# A minibinder against a tyrosine-type recombinase

The target was a tyrosine-type recombinase/integrase from Chloroflexales, possibly one domain of a longer protein. Enzymes of this family cut and rejoin DNA.

Target sequence: MPTTISTLLNEYILTLRHKGRTAATIKAYACDLRAAAEAFPQDISAIPRAALEAWLAEVPTASTQARKLASLRTFFAWCLARELITGDPTLGLEARSATRRLPRPVKGDGDRSILDAAIAGYPTVAYRLMFTLLREAGMRVGEVLALNVGDVNLAPGQEGLHVRDPKNRVERVVILGPNSTEQSMRLLRRHLKALGPDMPPTHPLFCSNRKTRVRYTTVVWHWNKLCAGAGLRDPDGTPRYTIHQLRHTAATELLEAGHQIETVQRRLGHRDIRTTMGYAEVSDAAVRAALEGGPRRS

The binding site was largely helical and drew on both the N-terminal and C-terminal parts of the chain. The binder had 73 residues in three helices, with a long loop between helices 1 and 2.

Starting binder sequence: MTEIQQEVFNAIVKQLYEQLETGEYDLSTLVPPNVEKITEDEMPDISPIIDNIYDMLENGKLEEAEEYIKKYQ

Predicted complex (target, then binder):
């Protein structure tokens, strides 16, 4: 008499309910395990590690893969504790790192104008600057939040941000200039002045009223407030555009203005090997000249 | 937490859990309810908690996330 995922599933789900798991968590586990039961109809003792690994590899996103792996791990741990198996086939499996789909740019000249006015008028200077960096310089939210005071260089002819992204392990200099990033530079000067001259270079550029680095969800809250005030909401009340779309709008505008794709890719810190090969030979001076329209100089 | 902070926290957690089936957790799509009632001064108290929950869910740590959430309910 085979003991299969399918034959154990109802009993396992009841265990999760008795442990006080939420209905949403139970639904997610049940969904994952029903898919696994369909893929592996055999006795649970006969399911090899390699087959689970191959099945997980077919999953389209890293976050879905991580959830399915977690569902399998908790289920097989329960089987092991029940002595239904002698070894856990999920031991040593790892999920891939998350890869996110790039959002689409803000379309429509009217919506871009409304959005730009809302950003420019946002009352809290720090968040106005953050949104402006996303919109003008095409930075990621995580990159903006990771900035320290010492990452900002406003020396004439060398204006830029040293961008670090610990999650993606990418470093680059985002070139600033009076033609391509005028509002960012204006707001950076204003923000640094308000911080005062004595801030250590390791101090977060964007710090909450709790004196800690601003968190992503606080930025999301400000974004929702900005969109609500500007009337940029879908009928269900959600923001019509996400924060990620600001970066893609910036990239699209650079391409629409005729900048070479290699210049745009270097600005955005894309890790596509085919585009980075061209960028390996482009200097910061050449990128500045392309974005600002001035002659190349040393 | 204040009463409004608790309401916003619970609503955001509900939105994150509604996305569990797809596995596509994206903080940028969250719609905090009562955005006009909670102040910017109050958000820094709850946003680190929410960010931690998101990280746990994105990495498939559903049981850890549930236990963490219970501390704030």
């Amino acid at each position: 008499m085979p003991t299969t995922i399918s034959t154990l599933l109802n009993e396992y789900i009841l265990t999760l309910r008795h442990k006080g798991r939420t209905a949403a968590t139970i639904k997610a586990y049940a969904c994952d395990l029903r898919a696994a039961a369909e893929a592996f109809p055999q006795d649970i003792s006969a399911i090899p590690r390699a087959a689970l690994e191959a099945w997980l590899a077919e999953v389209p996103t890293a976050s879905t893969q991580a959830r399915k792996l977690a569902s399998l791990r908790t289920f097989f741990a329960w089987c092991l504790a029940r002595e239904l198996i002698t070894g856990d086939p999920t031991l040593g499996l790892e999920a891939r790192s998350a890869t996110r789909r790039l959002p689409r740019p803000v379309k429509g000249d009217g919506d871009r104008s409304i959005l730009d006015a809302a950003i420019a008028g946002y009352p809290t200077v720090a968040y106005r600057l953050m949104f402006t960096l996303l919109r003008e310089a095409g930075m990621r939210v995580g990159e903006v939040l990771a900035l320290n005071v010492g990452d900002v260089n406003l020396a004439p002819g060398q204006e830029g941000l040293h961008v670090r992204d610990p999650k993606n392990r990418v470093e680059r200099v985002v070139i600033l200039g009076p033609n391509s990033t005028e509002q960012s530079m204006r707001l950076l000067r204003r923000h640094l002045k308000a911080l005062g001259p004595d801030m250590p270079p390791t101090h977060p550029l964007f710090c909450s009223n709790r004196k800690t680095r601003v968190r992503y969800t606080t930025v999301v809250w400000h974004w929702n407030k900005l969109c609500a005030g500007a009337g940029l909401r879908d009928p269900d009340g959600t923001p019509r555009y996400t924060i990620h779309q600001l970066r893609h709008t910036a990239a699209t505008e650079l391409l629409e203005a005729g900048h070479q794709i290699e210049t745009v890719q270097r600005r955005l810190g894309h890790r596509d090997i085919r585009t980075t090969m061209g960028y390996a030979e482009v200097s910061d001076a050449a990128v500045r000249a392309a974005l600002e329209g001035g002659p190349r100089r040393s | 937490m204040t009463e409004i902070q608790q309401e916003v926290f619970n609503a955001i957690v509900k939105q994150l859990y509604e996305q569990l089936e797809t596995g596509e957790y994206d903080l940028s799509t969250l719609v905090p309810p009562n955005v006009e009632k909670i102040t910017e001064d109050e958000m820094p108290d709850i946003s680190p908690i929410i960010d931690n929950i998101y990280d746990m869910l994105e990495n498939g740590k559903l049981e850890e996330a549930e236990e963490y959430i219970k501390k704030y309910q």

All structures and effects on binding were predicted by computer, and none was measured. Each mutant was made from and compared with the parent sequence, meaning the best design up to that point.

## Helix 1 and the long loop

The first mutant combined Glu21 to Leu in helix 1 with Glu58 to Lys in helix 2, and predicted binding was essentially unchanged. Glu21 had formed a salt bridge with target Lys27. Leucine instead lay against target Lys27 and Ala28, while its backbone hydrogen-bonded to target Arg67. Position 58 only grazed the target with either charge. Nonpolar packing may have made up for the lost charge pair. Neither change was kept.

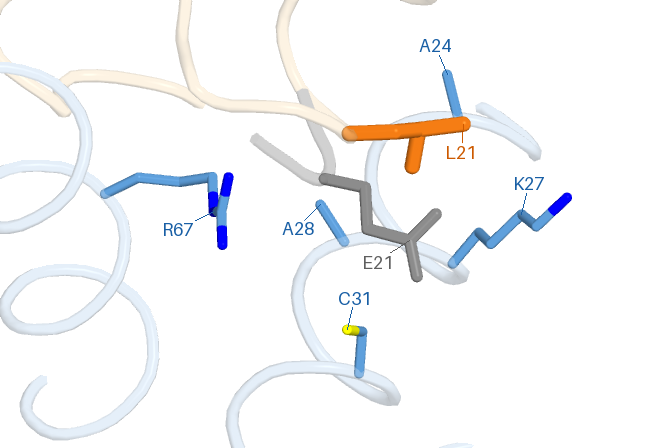
Glu21 to Leu, with the old side chain in gray, the new one in orange, and target Ala24, Lys27, Ala28 and Arg67 in blue. Each close-up shows one of several predicted models, with close polar atoms joined by dashes; the discussion ignores those that don't recur across predictions.

Glu24 to Asn with Ile38 to Lys, both in the loop, was predicted to impair binding severely. The mutant could not be placed reliably on the target and was discarded. In the parent sequence, Glu24 had only brushed target Thr61 and Ser63, whereas Ile38 had rested on target Trp221. A charged lysine may have been a poor partner for that aromatic ring, but the effects of the two changes were not separated.

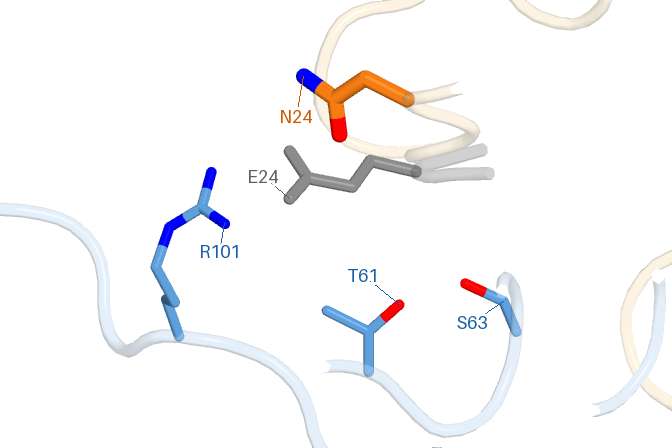
Glu24 to Asn near target Thr61, Ser63 and Arg101, with the mutant laid onto the parent's pose.

Pro32 to Leu with Val35 to Phe, also in the loop, greatly improved predicted binding. Leu32 kept the proline's contacts with target Trp221 and Asn224 and added Val220. Phe35 kept the valine's contacts with target Trp221 and Lys225 and added Asn224. Fuller coverage of this target helix probably outweighed the losses nearby, where binder Leu30 gave up a backbone hydrogen bond to target Asn224 and binder Ile38 left target Trp221. Both changes entered the parent sequence.

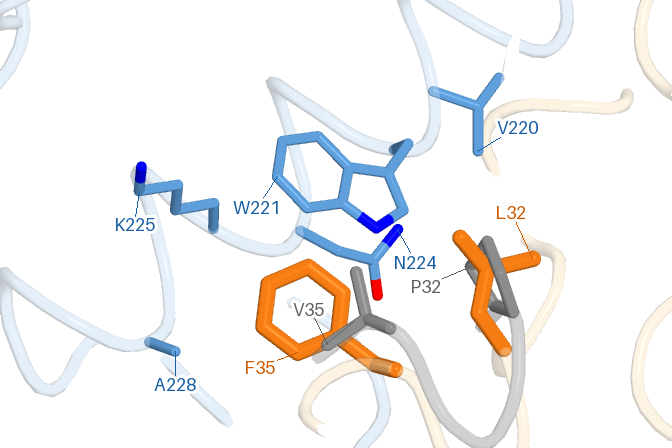
Val35 to Phe and Pro32 to Leu beside target Val220, Trp221, Asn224, Lys225 and Ala228.

## Helix 2 and the adjoining loop

Glu36 to Ser in the loop with Asp51 to Lys in helix 2 gave a far poorer predicted binder, which had no dependable binding position and was dropped. Glu36 had made only glancing contact with target Arg233. Asp51, however, had sat against target Arg215 and Tyr216 and hydrogen-bonded to the backbone of target Tyr216 and Thr217, as well as to the Thr217 side chain. A short carboxylate is well suited to accepting such bonds, which lysine's charged amine cannot do. Position 51 was therefore the likelier cause, although it was not changed alone.

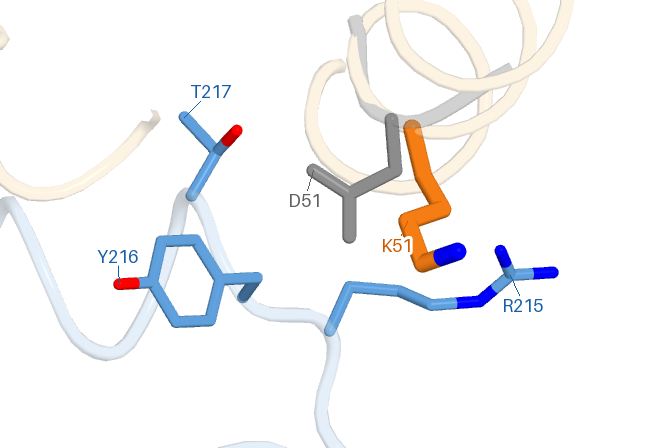
Asp51 to Lys near target Arg215, Tyr216 and Thr217, with the mutant superimposed on the parent's pose.

With Tyr25 to Phe in the loop and Pro44 to Glu in helix 2, the modelled interface improved. Tyr25 had made no consistent contact, whereas Phe25 leaned on target Ser63. Pro44 had touched target Ser208 and Arg210. Glu44 lay against target Ser208, Asn209 and Thr218 and hydrogen-bonded to the Asn209 backbone, something a proline side chain cannot do. Either change could have contributed, and both were carried forward.

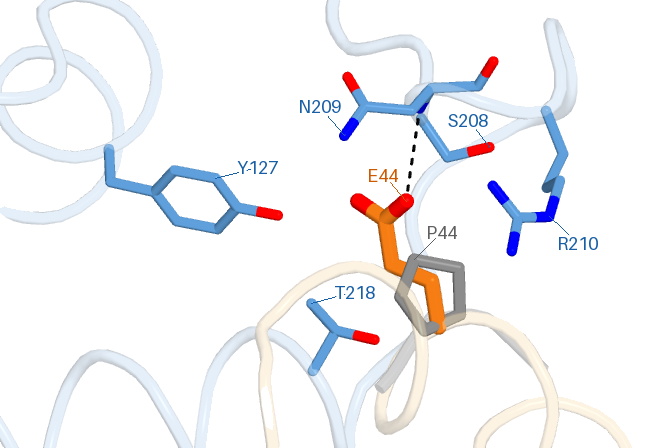
Pro44 to Glu among target Ser208, Asn209, Arg210 and Thr218, with the old binder laid onto the new pose.

Glu44 to His, made alone, reduced predicted binding. Histidine still met target Ser208 and Thr218 and gained a hydrogen bond to the latter, but it lost contact with target Asn209, including the backbone bond. Binder Phe35 also lost a contact with target Arg233. Glutamate's reach and negative charge apparently suited this target loop better, and Glu44 stayed.

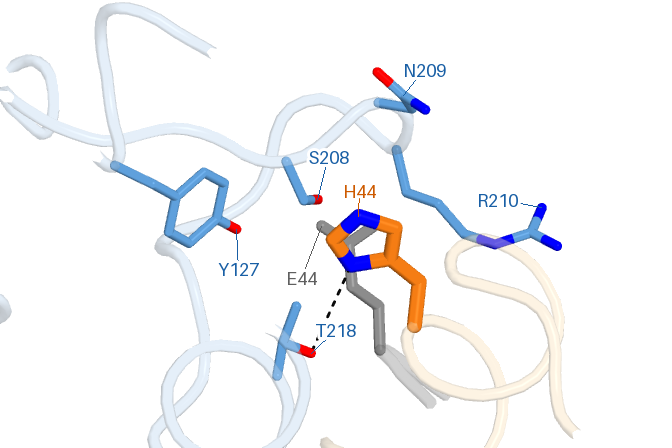
Glu44 to His beside target Ser208, Asn209, Arg210 and Thr218.

Leu32 to Pro, which restored the original loop residue, was predicted to be advantageous. Proline gave up target Val220 but stayed on Trp221 and Asn224. Around it, binder Leu30 recovered its backbone hydrogen bond to target Asn224, binder Asp26 gained a hydrogen bond to target His244, and binder Phe35 packed against target Trp221. Proline may have favored a better loop shape, although Phe35 and binder Met43 lost other contacts. This mutant became the parent sequence. It also suggested that Phe35, rather than Leu32, had driven their earlier joint gain.

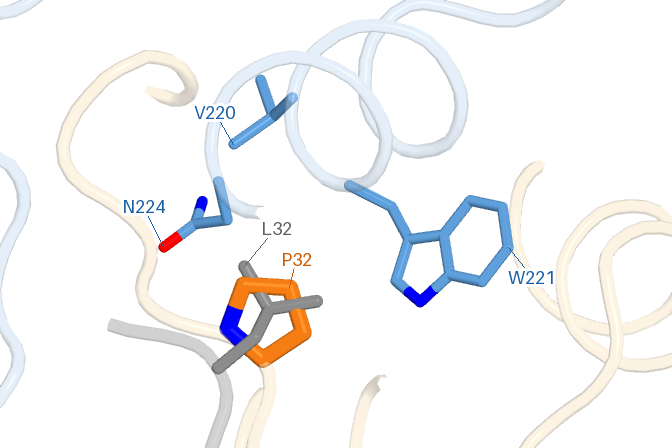
Leu32 to Pro next to target Val220, Trp221 and Asn224.

When Ile50 to Thr and Asp51 to Ser were made together in helix 2, the modelled interface deteriorated sharply. Thr50 replaced nonpolar packing on target Thr217 with a hydrogen bond. Ser51 touched target Arg215 but made none of the aspartate's bonds to target Tyr216 and Thr217, plausibly because it was shorter and uncharged. Binder Asp26 and Pro32 lost their contacts too. The mutant was rejected, and the result again pointed to Asp51 without excluding a role for Ile50.

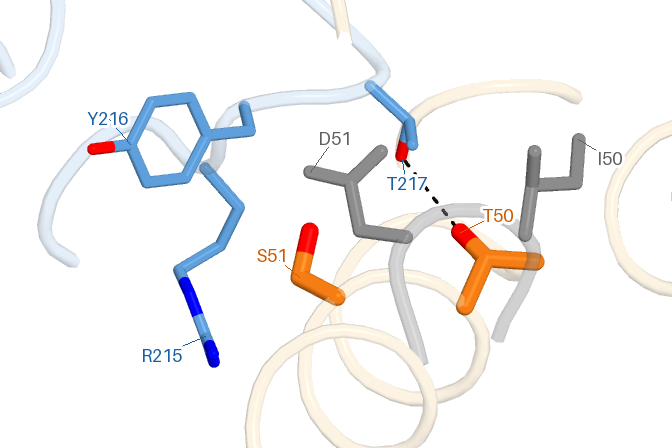
Asp51 to Ser and Ile50 to Thr beside target Arg215, Tyr216 and Thr217.

## The loop and the first turn of helix 2

Gly23 to Asp at the start of the loop, with Glu40 to Val in helix 2, was predicted to be damaging. Gly23 had made a backbone hydrogen bond to target Ser63. Asp23 bonded instead to target Thr64, touched target Pro60 and formed a salt bridge with target Lys68. Val40 stayed on target Trp221 but lost the glutamate's packing and hydrogen bond with target His222, while binder Pro32 came away from the target. The new salt bridge seemingly could not offset these losses, and neither change was retained.

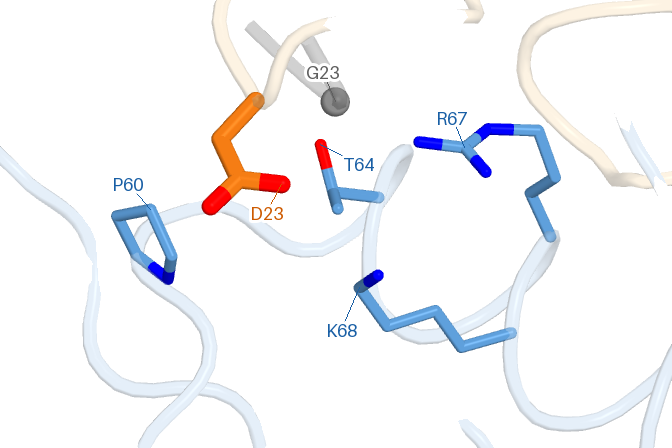
Gly23 to Asp near target Pro60, Thr64, Arg67 and Lys68.

Pro32 to Lys in the loop with Asp41 to Tyr in helix 2 was predicted to be tolerated, with no clear gain. Lys32 left target Trp221 and Asn224 and merely skimmed Gly237, and binder Leu30 again lost its backbone bond. Tyr41 traded a hydrogen bond to target Asn209 for packing on Asn209 and Arg210, while binder Glu36 gained a salt bridge with target Arg233. Gains and losses may have balanced, so proline was not indispensable at position 32. The parent sequence stood.

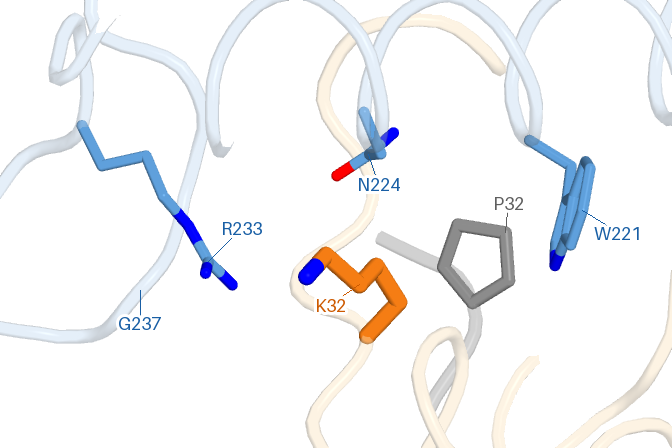
Pro32 to Lys with target Trp221, Asn224, Arg233 and Gly237.

## Helices 2 and 3

Glu58 to Thr in helix 2 with Glu63 to Gln in helix 3 left predicted binding about the same. Glu58 had been at the fringe of the interface, near target Ser63 and Ala66, and binder Glu63 had formed a salt bridge with target Arg21. Neither replacement made a lasting contact, and the binder shifted on the target. The bridge may have been expendable because binder Glu66 and Glu67 also paired with that arginine in the parent sequence. The changes were not adopted.

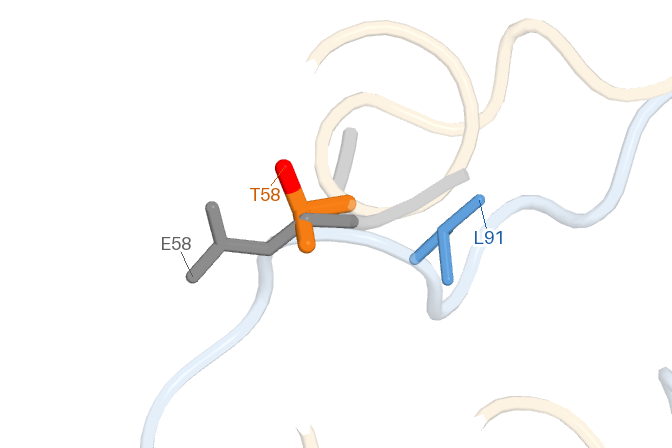
Glu58 to Thr and target Leu91, with the old binder superimposed on the new pose.

After Asp41 to Met in helix 2 and Leu62 to Gln in helix 3, predicted binding was again effectively unchanged. Like tyrosine before it, Met41 lay against target Asn209 and Arg210 in place of the aspartate's hydrogen bond. Gln62 lost the leucine's contact with target Tyr29, and the binder settled in a shifted position. Both sites appeared permissive, and the parent sequence was retained.

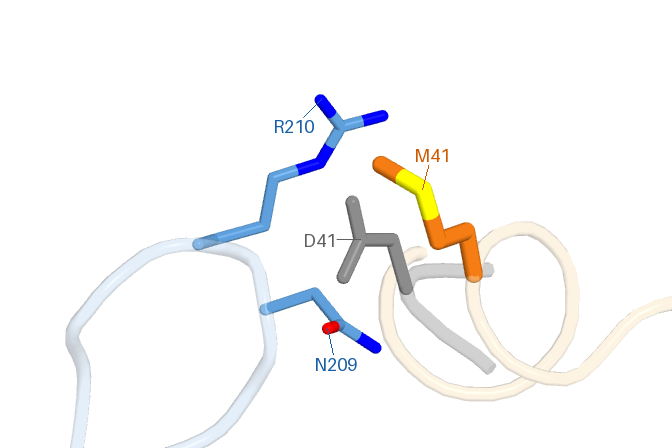
Asp41 to Met beside target Asn209 and Arg210.

Glu44 to Asp in helix 2 with Glu66 to Asp in helix 3 produced a poorer predicted binder. Each change preserved the charge but removed a methylene group. Asp44 hydrogen-bonded to target Thr218 but no longer reached Ser208 or Asn209. Asp66 lost the glutamate's salt bridge with target Arg21 and its hydrogen bonds to target Thr22. Side-chain length thus seemed to matter at one or both positions, and the glutamates were kept.

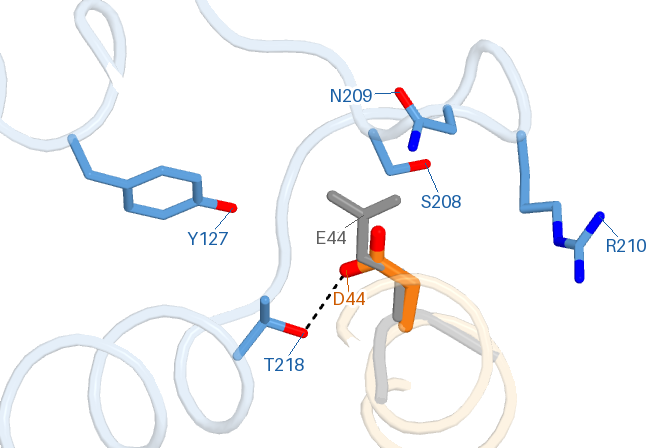
Glu44 to Asp near target Ser208, Asn209, Arg210 and Thr218.

Glu58 to Lys in helix 2 with Leu62 to Ala in helix 3 was predicted to be neutral. Lys58 lost the glutamate's already marginal contacts, and the small Ala62 still touched target Tyr29. Binder Glu63 picked up a salt bridge with target Lys19. Neither the charge at 58 nor the bulk at 62 seemed important, and the mutant was not taken forward.

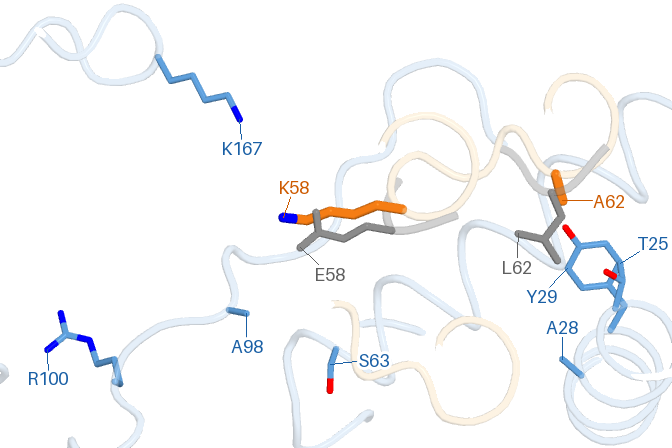
Glu58 to Lys and Leu62 to Ala with target residues including Thr25, Ala28, Tyr29 and Ser63.

Glu44 to Pro, a reversion in helix 2, greatly reduced predicted binding. No convincing complex emerged, and the change was rejected. Proline could not supply the glutamate's hydrogen bond to the backbone of target Asn209, and the result supported a role for Glu44 in the earlier gain. Still, previous designs had docked with Pro44, so the contacts did not fully explain the size of the loss.

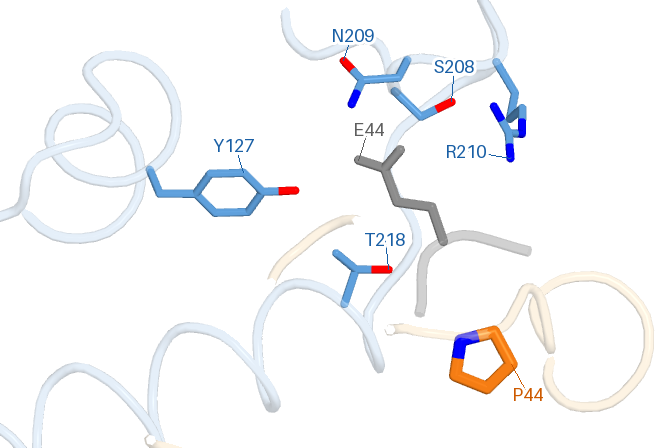
Glu44 to Pro near target Ser208, Asn209, Arg210 and Thr218, with the mutant laid onto the parent's pose.

## The interface as a whole

The best design carried Tyr25 to Phe, Val35 to Phe and Pro44 to Glu. It was a far better predicted binder than the starting design, and its interface was modelled with confidence.

Final binder sequence: MTEIQQEVFNAIVKQLYEQLETGEFDLSTLVPPNFEKITEDEMEDISPIIDNIYDMLENGKLEEAEEYIKKYQ

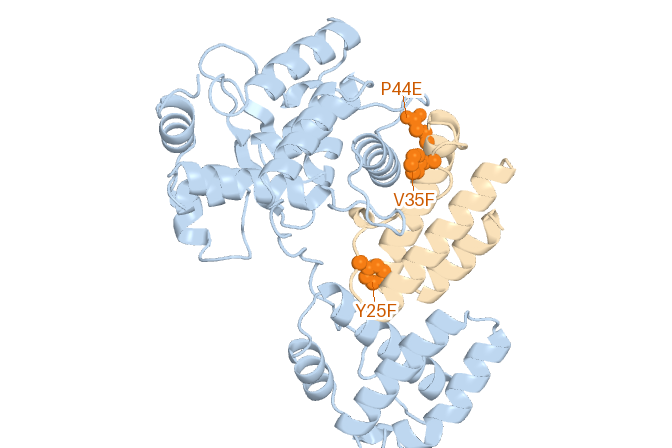
The final complex, with the target in pale blue, the binder in pale orange, and the side chains that differ from the start as orange spheres.

The predictions favored acidic side chains on helix 2 that could reach the target's backbone: Glu44 at target Asn209, and Asp51 at target Tyr216 and Thr217. The evidence was most direct for Glu44, since Asp51 was only ever changed alongside another residue. In the loop, they favored nonpolar cover over the target helix bearing Trp221, with aromatic Phe35, proline rather than leucine at 32, and probably Ile38. Phe25 was retained but never tested alone.

Binder positions 21, 41, 58, 62 and 63 accepted different side chains with little predicted effect. The predictions argued against histidine or proline at 44. Less specifically, because the changes came in pairs, they also disfavored replacing Asp51, putting polar residues at 38 or 50, shortening Glu44 and Glu66, and replacing Gly23 and Glu40. Overall, they favored a binder that joined nonpolar packing around target Trp221 with carboxylates of just the length needed to meet their hydrogen-bond partners.